The target is a type I restriction-modification system subunit M N-terminal domain-containing protein from Streptomyces.

Here is its sequence: MAVTQQEIENRLWDAADELRVAMPEAQYSSVVFPLMFWKYLSDTWEHTHQTFLKENEDLDLSAEEADEVEYSNYQTFKIPFIFPGTVAESRASWSSILATVAQHGLGQRVRASLQAIESANPDKFSRIFGSMTWTSEAVLPGEVLASVMRTMNRVPQRLAALSARVIRGYSVPSSRCPQR

And here is the starting minibinder: SKEEEIERLIEEVPKADKEFIKKAFELSDFYDEHKNDDSPDVRKKYRKLIDKLFKIFAELVRLSDELEELLDD

Folding the sequences together gives this model.
Amino acid sequence: MAVTQQEIENRLWDAADELRVAMPEAQYSSVVFPLMFWKYLSDTWEHTHQTFLKENEDLDLSAEEADEVEYSNYQTFKIPFIFPGTVAESRASWSSILATVAQHGLGQRVRASLQAIESANPDKFSRIFGSMTWTSEAVLPGEVLASVMRTMNRVPQRLAALSARVIRGYSVPSSRCPQR
Amino acid sequence: SKEEEIERLIEEVPKADKEFIKKAFELSDFYDEHKNDDSPDVRKKYRKLIDKLFKIFAELVRLSDELEELLDD
């Protein structure tokens, strides 16, 4: 059974209300909006990525060709890696950072992820996450940030997957490999 | 009918997506303009904008879920 609109709204407010131990309500939006938007972008990107993988599993594409096809024909924005060359999971996505939420330096990793997304998408997301001052431990303890992220993660993950598929349904199978 | 509902949702989901993005930028702009203002009027406006953003987002989630269920045959 699908989650109701009211239930989703309540889950979002539950996550926001956890900030009351660290800041006044007037400042909730400076944290809640960046996190909610980041989660939305991440969920959208990941689902589109899985669609790309499934629809192109039979193609013999090089890594460069696959990346070109994905970003030319499937994704409308980038979620980059934030620590090139590390063996640890380092993509600037909600799921990647949430997997490390118990580790020290959560605020620092969140800030790096949001900055990387803004830098990779200057024409779409320039400054959309705001100042990010709340990623400092002195402003928002990492334990509180972790709790907010865990609570917000209870919002369903299947947001834009279907809309992306519907919008692109007629263009993706006929797209040519951009290597030419 | 099922087909009529799919047709409606195909049009409504992209529309809801655009409204969410539009509201997200509106809130970001409001924050940038008022981040050092702690007056009661600004606090009330923040809560109103956040509430509206949550409503738009929740509607997008609901519509996307419905469309996917109908197409999952």
């Amino acid at each position: 059974m699908a989650v109701t609109q009211q239930e989703i709204e309540n889950r979002l407010w539950d996550a926001a209300d956890e900030l009351r131990v660290a800041m006044p309500e007037a400042q909730y939006s400076s944290v809640v909006f960046p996190l909610m938007f980041w989660k939305y972008l991440s969920d959208t990107w990941e689902h589109t990525h899985q669609t790309f993988l499934k629809e192109n599993e039979d193609l013999d594409l090089s890594a460069e060709e696959a990346d070109e096809v994905e970003y030319s024909n499937y994704q409308t924005f980038k979620i980059p890696f934030i620590f090139p060359g590390t063996v640890a999971e380092s993509r600037a996505s909600w799921s990647s950072i949430l997997a490390t939420v118990a580790q020290h330096g959560l605020g620092q990793r969140v800030r790096a992820s949001l900055q990387a997304i803004e830098s990779a998408n200057p024409d779409k997301f320039s400054r959309i996450f705001g100042s990010m001052t709340w990623t400092s431990e002195a402003v928002l303890p990492g334990e509180v940030l972790a709790s907010v992220m865990r609570t917000m993660n209870r919002v369903p993950q299947r947001l834009a997957a279907l809309s992306a598929r519907v919008i692109r349904g007629y263009s993706v199978p006929s797209s040519r490999c951009p290597q030419r | 009918s099922k087909e009529e509902e799919i047709e409606r949702l195909i049009e409504e989901v992209p529309k809801a997506d655009k409204e969410f993005i539009k509201k997200a930028f509106e809130l970001s702009d409001f924050y940038d303009e008022h981040k050092n203002d702690d007056s009661p009027d600004v606090r009330k406006k923040y809560r109103k904008l956040i509430d509206k953003l949550f409503k738009i987002f929740a509607e997008l989630v609901r519509l996307s879920d419905e469309l996917e269920e109908l197409l999952d045959d």

Every structure is computed, and every verdict on binding comes from a prediction of the interface rather than a measurement.

With p.Arg43Asn, p.Phe54Trp and p.Glu68Asp in place, the target is predicted to be engaged worse than by the starting design. All three lie in the binder's second helix. Neither design docks convincingly, so we have no contacts to explain the loss.

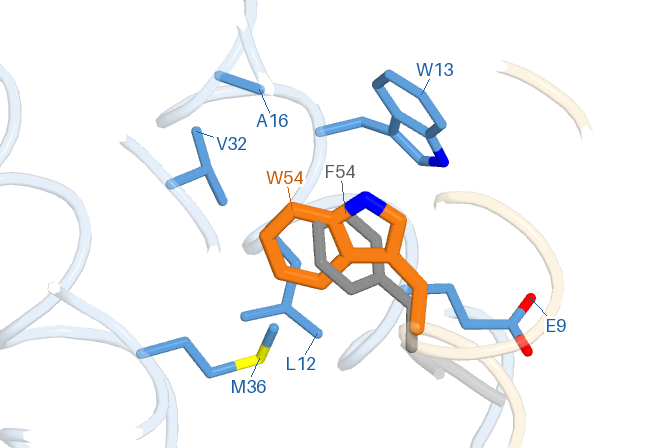
Here is p.Phe54Trp near target Leu12, Trp13 and Met36, with the old side chain gray, the new one orange and target residues blue. These views use one predicted model apiece and draw its polar contacts as dashes; a bond that most other predictions lack is treated as absent in the text.

Next comes p.Tyr31Glu, in the first helix. Predicted outcome: essentially no change in affinity. The glutamate only grazes target Ser30, and we keep the starting design.

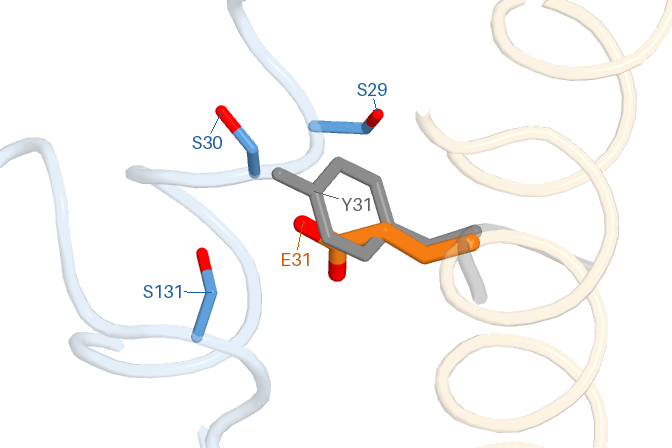
We see p.Tyr31Glu with target Ser29, Ser30 and Ser131.

Now p.Phe20Tyr, p.Phe25Leu and p.Leu67Ile: likely a poorer binder than the running best, by prediction. The first helix gains a hydroxyl and loses a ring, but without a reliable placement we cannot say what matters.

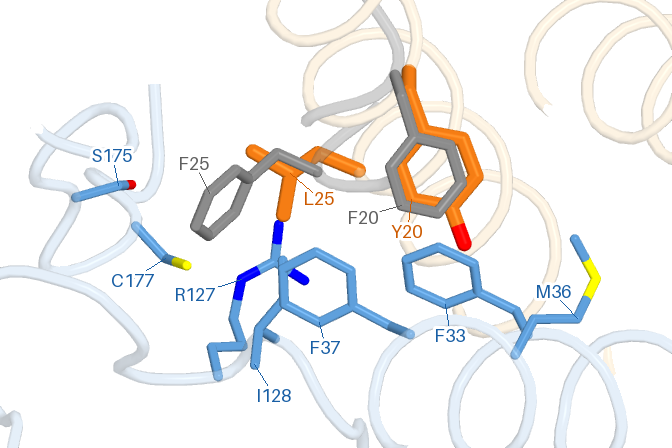
Here are p.Phe20Tyr and p.Phe25Leu with target Phe33, Phe37 and Ile128.

With p.Arg47Gln, p.Leu60Glu and p.Asp65Glu, the modelled engagement is worse than for the running best. The second helix becomes more negative, but the docking stays too uncertain to offer an explanation.

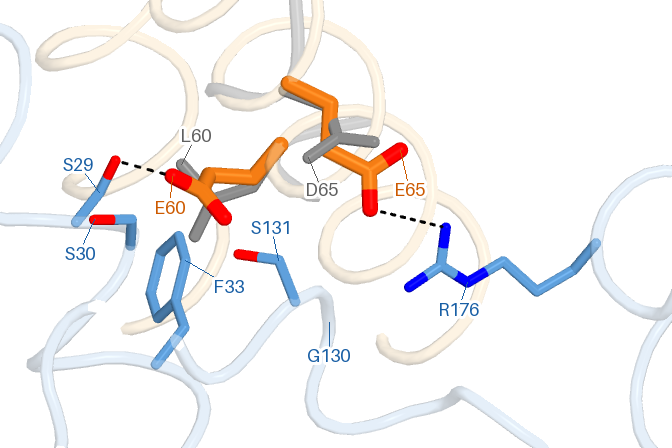
With the old binder laid onto the new pose, p.Leu60Glu and p.Asp65Glu appear near target Ser30, Phe33 and Arg176.

Take p.Arg62Tyr alone. Predicted outcome: a large gain of affinity. We now have a credible complex, with this second-helix tyrosine lying against target Val3, Thr4 and Gln5. A flat ring presumably covers the beginning of the target's chain better than a flexible, charged arginine. This mutant becomes the running best.

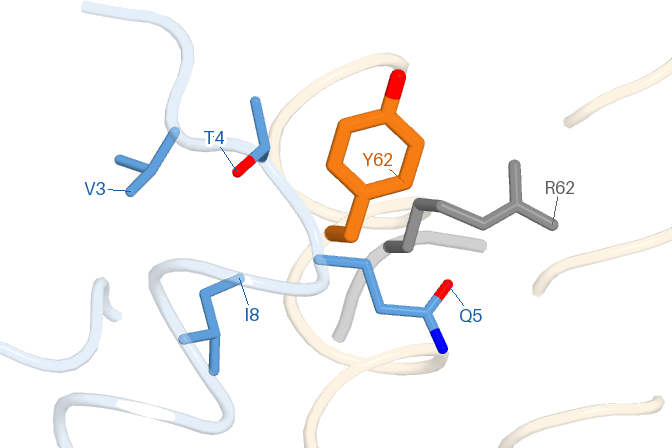
This is p.Arg62Tyr beside target Val3, Thr4, Gln5 and Ile8.

Next, p.Ile21Val, p.Ser64Trp and p.Glu69Ile: likely a far poorer binder, the prediction says. Binder Ile21 rests on target Phe37, Tyr40 and Tyr170, whereas the shorter valine reaches only Tyr170. Isoleucine cannot make binder Glu69's hydrogen bond to the target's Ala2 backbone. The tryptophan finds target Leu159 and Ser163, but the binder shifts and its Asp32 loses a salt bridge to target Arg127.

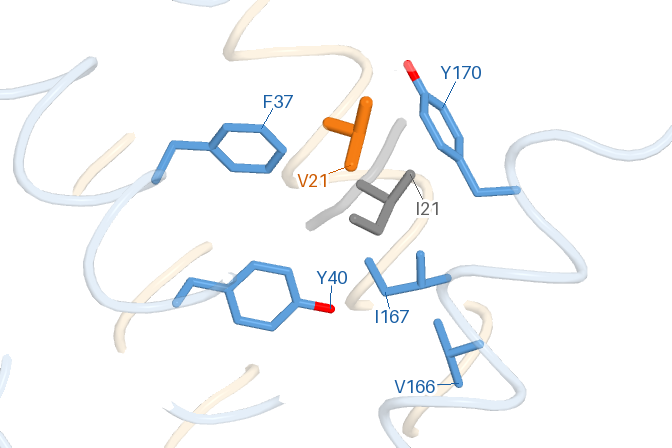
We see p.Ile21Val among target Phe37, Tyr40 and Tyr170.

With p.Leu60Arg, the target is predicted to be engaged far worse than by the running best. The leucine nestles against target Tyr40 and Arg158. Arginine keeps Tyr40 and hydrogen-bonds to target Ser163, but the binder moves, loosening its first helix from target Phe37, Ile128 and Gly130. A positive charge beside Arg158 may be the trouble.

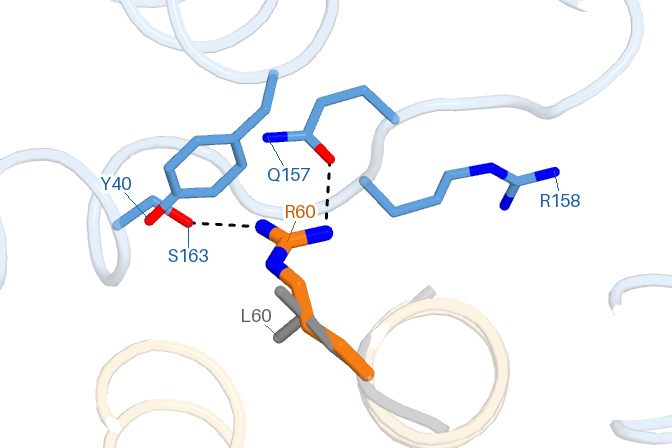
Here is p.Leu60Arg with target Tyr40, Arg158 and Ser163.

We turn to p.Asp17Gln, p.Phe20Val and p.Phe57Ala. Predicted outcome: a large loss of affinity. In the running best, binder Asp17 hydrogen-bonds to target Tyr40, Phe20 covers target Phe37 and Tyr40, and Phe57 covers target Leu12, Met36 and Tyr40. The mutant has no dependable binding mode, plausibly because removing both rings hollows out a hydrophobic core.

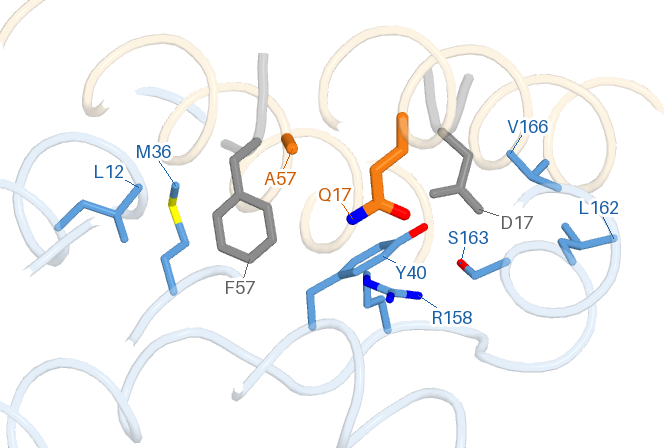
With the mutant laid onto the earlier pose, p.Asp17Gln and p.Phe57Ala appear near target Leu12, Met36 and Tyr40.

Now p.Val61Asn: likely on par with the running best, as modelled. Valine touches target Ile8, Val155 and Pro156, and the polar asparagine keeps only Val155. New contacts from the binder's first helix to target Leu162 and Val172 may compensate. We keep the valine.

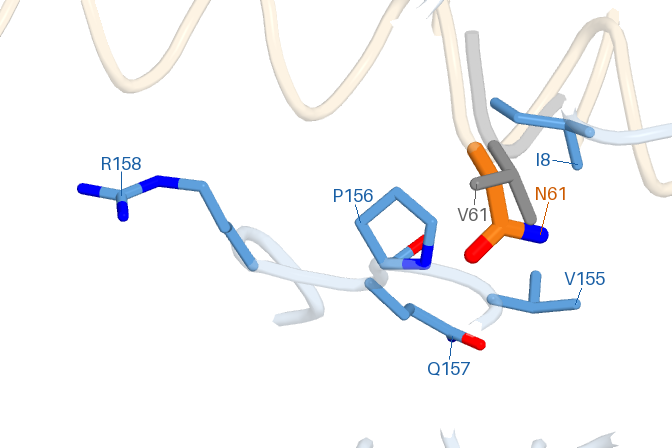
This is p.Val61Asn beside target Ile8, Val155 and Pro156.

With p.Ser28Val, p.Ala58Ser and p.Val61Asn together, predicted engagement is far worse, and the docking becomes uncertain. Asn61 was tolerated alone, so suspicion falls on the others, or on the combination. Binder Ser28 sits against target Ile128, and Ala58 against target Ile8 and Glu9. Such close quarters may not accept a branch or an added hydroxyl.

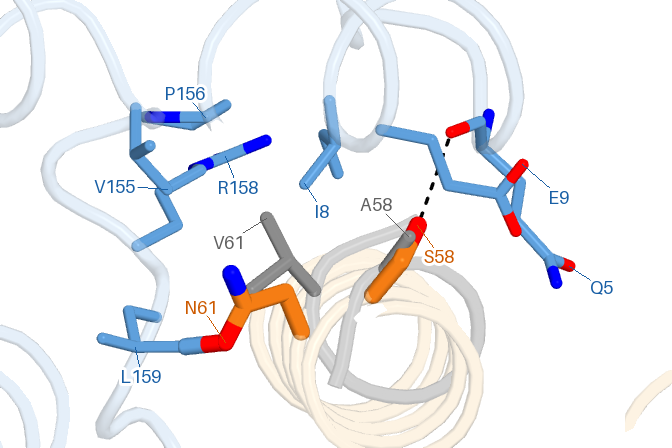
We see p.Val61Asn and p.Ala58Ser near target Ile8, Glu9 and Val155.

Consider p.Ile21Met, p.Ser28Glu and p.Ile50Phe. Predicted outcome: a large loss of affinity. The glutamate leaves target Ile128 for Phe33 and a salt bridge with Arg176. The phenylalanine spreads from target Ser29 to Trp13, Tyr28 and Val32. But the methionine loses target Tyr40, and neighbouring binder residues give up their contacts with target Phe33, Phe37 and Gly130. The added bulk may prop the first helix away.

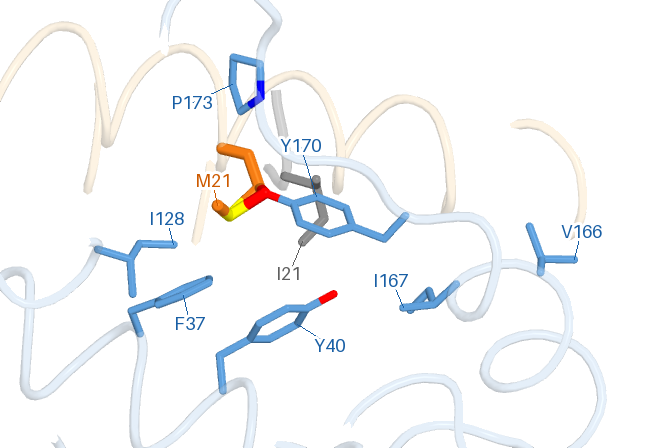
Here is p.Ile21Met with target Phe37, Tyr40 and Tyr170.

Next, p.Tyr31Trp, p.Phe57Val and p.Leu60Trp: computed to be a far poorer binder than the running best. Binder Tyr31 lies on target Gly130 and hydrogen-bonds to the Ser131 backbone; tryptophan, lacking the hydroxyl, does neither. Valine at 57 falls short of target Tyr40, while Trp60 keeps the leucine's partners. Those losses could explain the drop, though we cannot separate them.

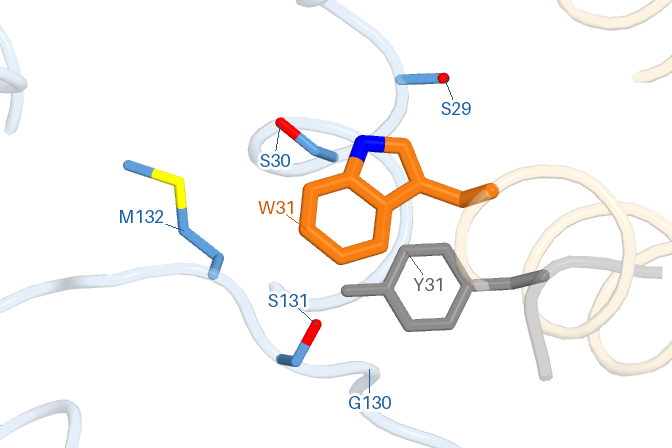
This is p.Tyr31Trp beside target Ser30, Gly130 and Ser131.

With p.Asp17Tyr, p.Lys55Asn and p.Ala58Ser, the target is expected to be engaged far worse, and no placement is trustworthy. We give up binder Asp17's hydrogen bond to target Tyr40 and Lys55's salt bridge to target Glu9. Notice that changes at 17 and 58 have each accompanied a lost pose before, always with other mutations.

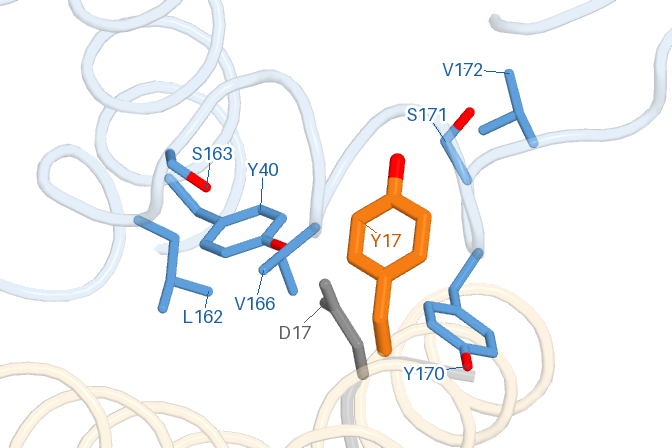
We see p.Asp17Tyr near target Tyr40, Val166 and Tyr170.

Now take p.Tyr31Gly, p.Glu59Met and p.Leu71Glu. Predicted outcome: a large loss of affinity. Methionine touches target Gln5 just as the glutamate does, and position 71 has no lasting partner either way. Glycine, however, abandons target Gly130 and Ser131 and tends to destabilize helices, making it the natural suspect. The binder shifts, also letting go of target Arg127 and Ile128.

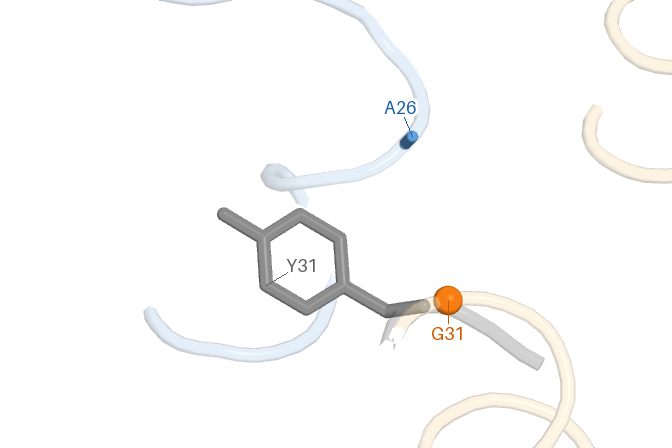
With the old binder laid onto the new pose, p.Tyr31Gly appears near target Ala26.

Then p.Val13Phe, p.Glu59His and p.Ser64Glu: likely a far poorer binder, by prediction. Locally each adds something: the phenylalanine reaches target Leu162 and Ser163, the histidine hydrogen-bonds to target Gln5, and the glutamate meets target Gln157 and Leu159. Yet binder Ile21 leaves target Phe37 and Tyr40, and Ser28 leaves target Ile128. Contacts at the rim seem to come at the centre's expense.

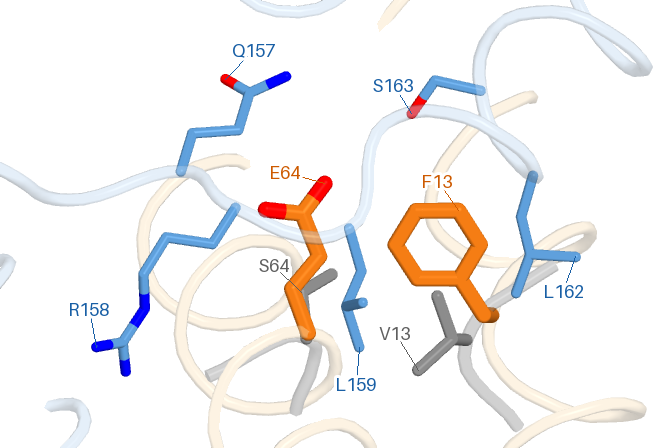
Here are p.Ser64Glu and p.Val13Phe with target Gln157, Leu159, Leu162 and Ser163.

With p.Glu59Lys, p.Asp65Gln and p.Leu71Ile, the target is predicted to be engaged better than by the running best. Binder Asp65 merely brushes the start of the target chain; the longer, neutral glutamine rests on Ala2 and hydrogen-bonds to the Val3 backbone. Lys59 stays on target Gln5, and Ile71 makes no persistent contact. The new bond may help, as may shedding negative charge near target Glu9. All three mutations go forward.

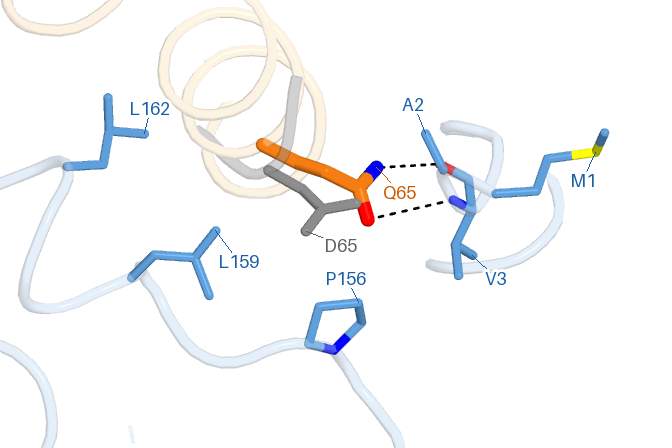
This is p.Asp65Gln beside target Ala2, Val3 and Pro156.

Next are p.Leu27Tyr, p.Asp32Asn and p.Phe54Ile. Predicted outcome: a gain of affinity. Tyrosine keeps the leucine's contact with target Phe33 and adds hydrogen bonds to Ser29 and to the backbone of Ser29 and Ser30. Asparagine trades the salt bridge with target Arg127 for a bond to its backbone. Isoleucine retains target Leu12, Trp13 and Met36, exchanging Val32 for Glu9. Tyrosine's mix of ring and hydroxyl looks well suited here, but the credit stays shared. This is our new running best.

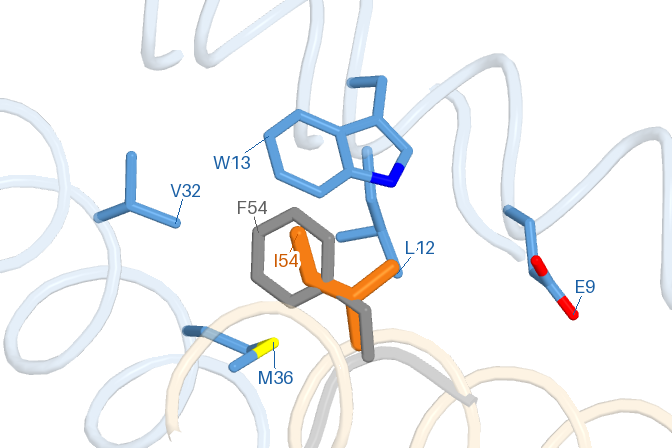
We see p.Phe54Ile among target Glu9, Leu12, Trp13, Val32 and Met36.

Now p.Ser28Ala, p.Arg47Phe and p.Gln65Asp: likely on par with the running best, as modelled. Alanine still touches target Ile128 but drops the serine's hydrogen bonds to the target backbone. Phenylalanine keeps target Trp13 without the arginine's salt bridge to Glu25, and aspartate only skims target Val3. The contacts do not explain why this costs so little, and they caution us against crediting Gln65 alone for the earlier gain. We keep the running best.

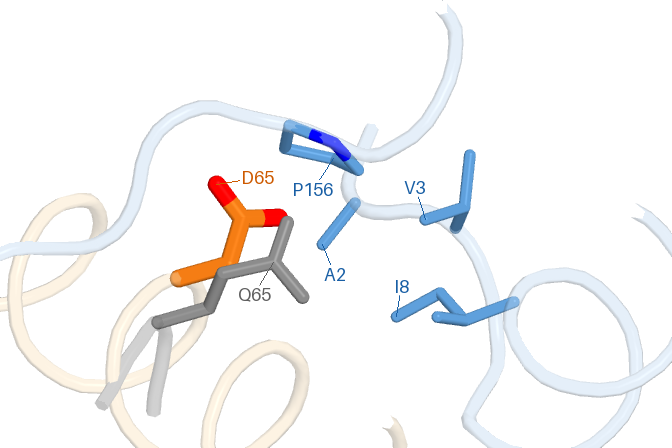
Here is p.Gln65Asp with target Ala2, Val3 and Pro156.

The best design overall therefore carries p.Leu27Tyr, p.Asp32Asn, p.Phe54Ile, p.Glu59Lys, p.Arg62Tyr, p.Asp65Gln and p.Leu71Ile. It is predicted to bind far better than the start, with a confidently modelled interface.

Its sequence is: SKEEEIERLIEEVPKADKEFIKKAFEYSDFYNEHKNDDSPDVRKKYRKLIDKLIKIFAKLVYLSQELEELIDD

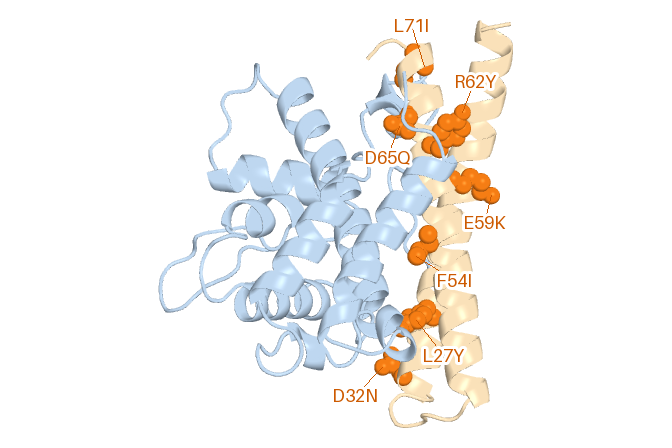
The whole final complex shows the target in pale blue, the binder in pale orange and the side chains that differ from the start as orange spheres.

So what does this target want? The predictions favor a hydrophobic centre, with binder Phe20, Ile21, Ile54, Phe57 and Leu60 covering target Leu12, Trp13, Met36, Phe37 and Tyr40. They favor tyrosine at binder position 62, against target Thr4 and Gln5, the only gain traced to a single mutation. Beside the target's Ser29 and its loop from Arg127 to Ser131, they favor hydrogen-bonding side chains: binder Tyr27, Tyr31 and Asn32. The better designs also keep small residues at 28 and 58, Asp17 against target Tyr40 and Arg158, and Lys55 opposite target Glu9. Binder positions 47, 61 and 65 look more forgiving.

The clearest thing to avoid is arginine at 60. With less certainty, since the mutations came in groups, the predictions disfavor shrinking the central side chains, enlarging position 28, removing Tyr31, and adding bulk at the rim that pulls the first helix off the target.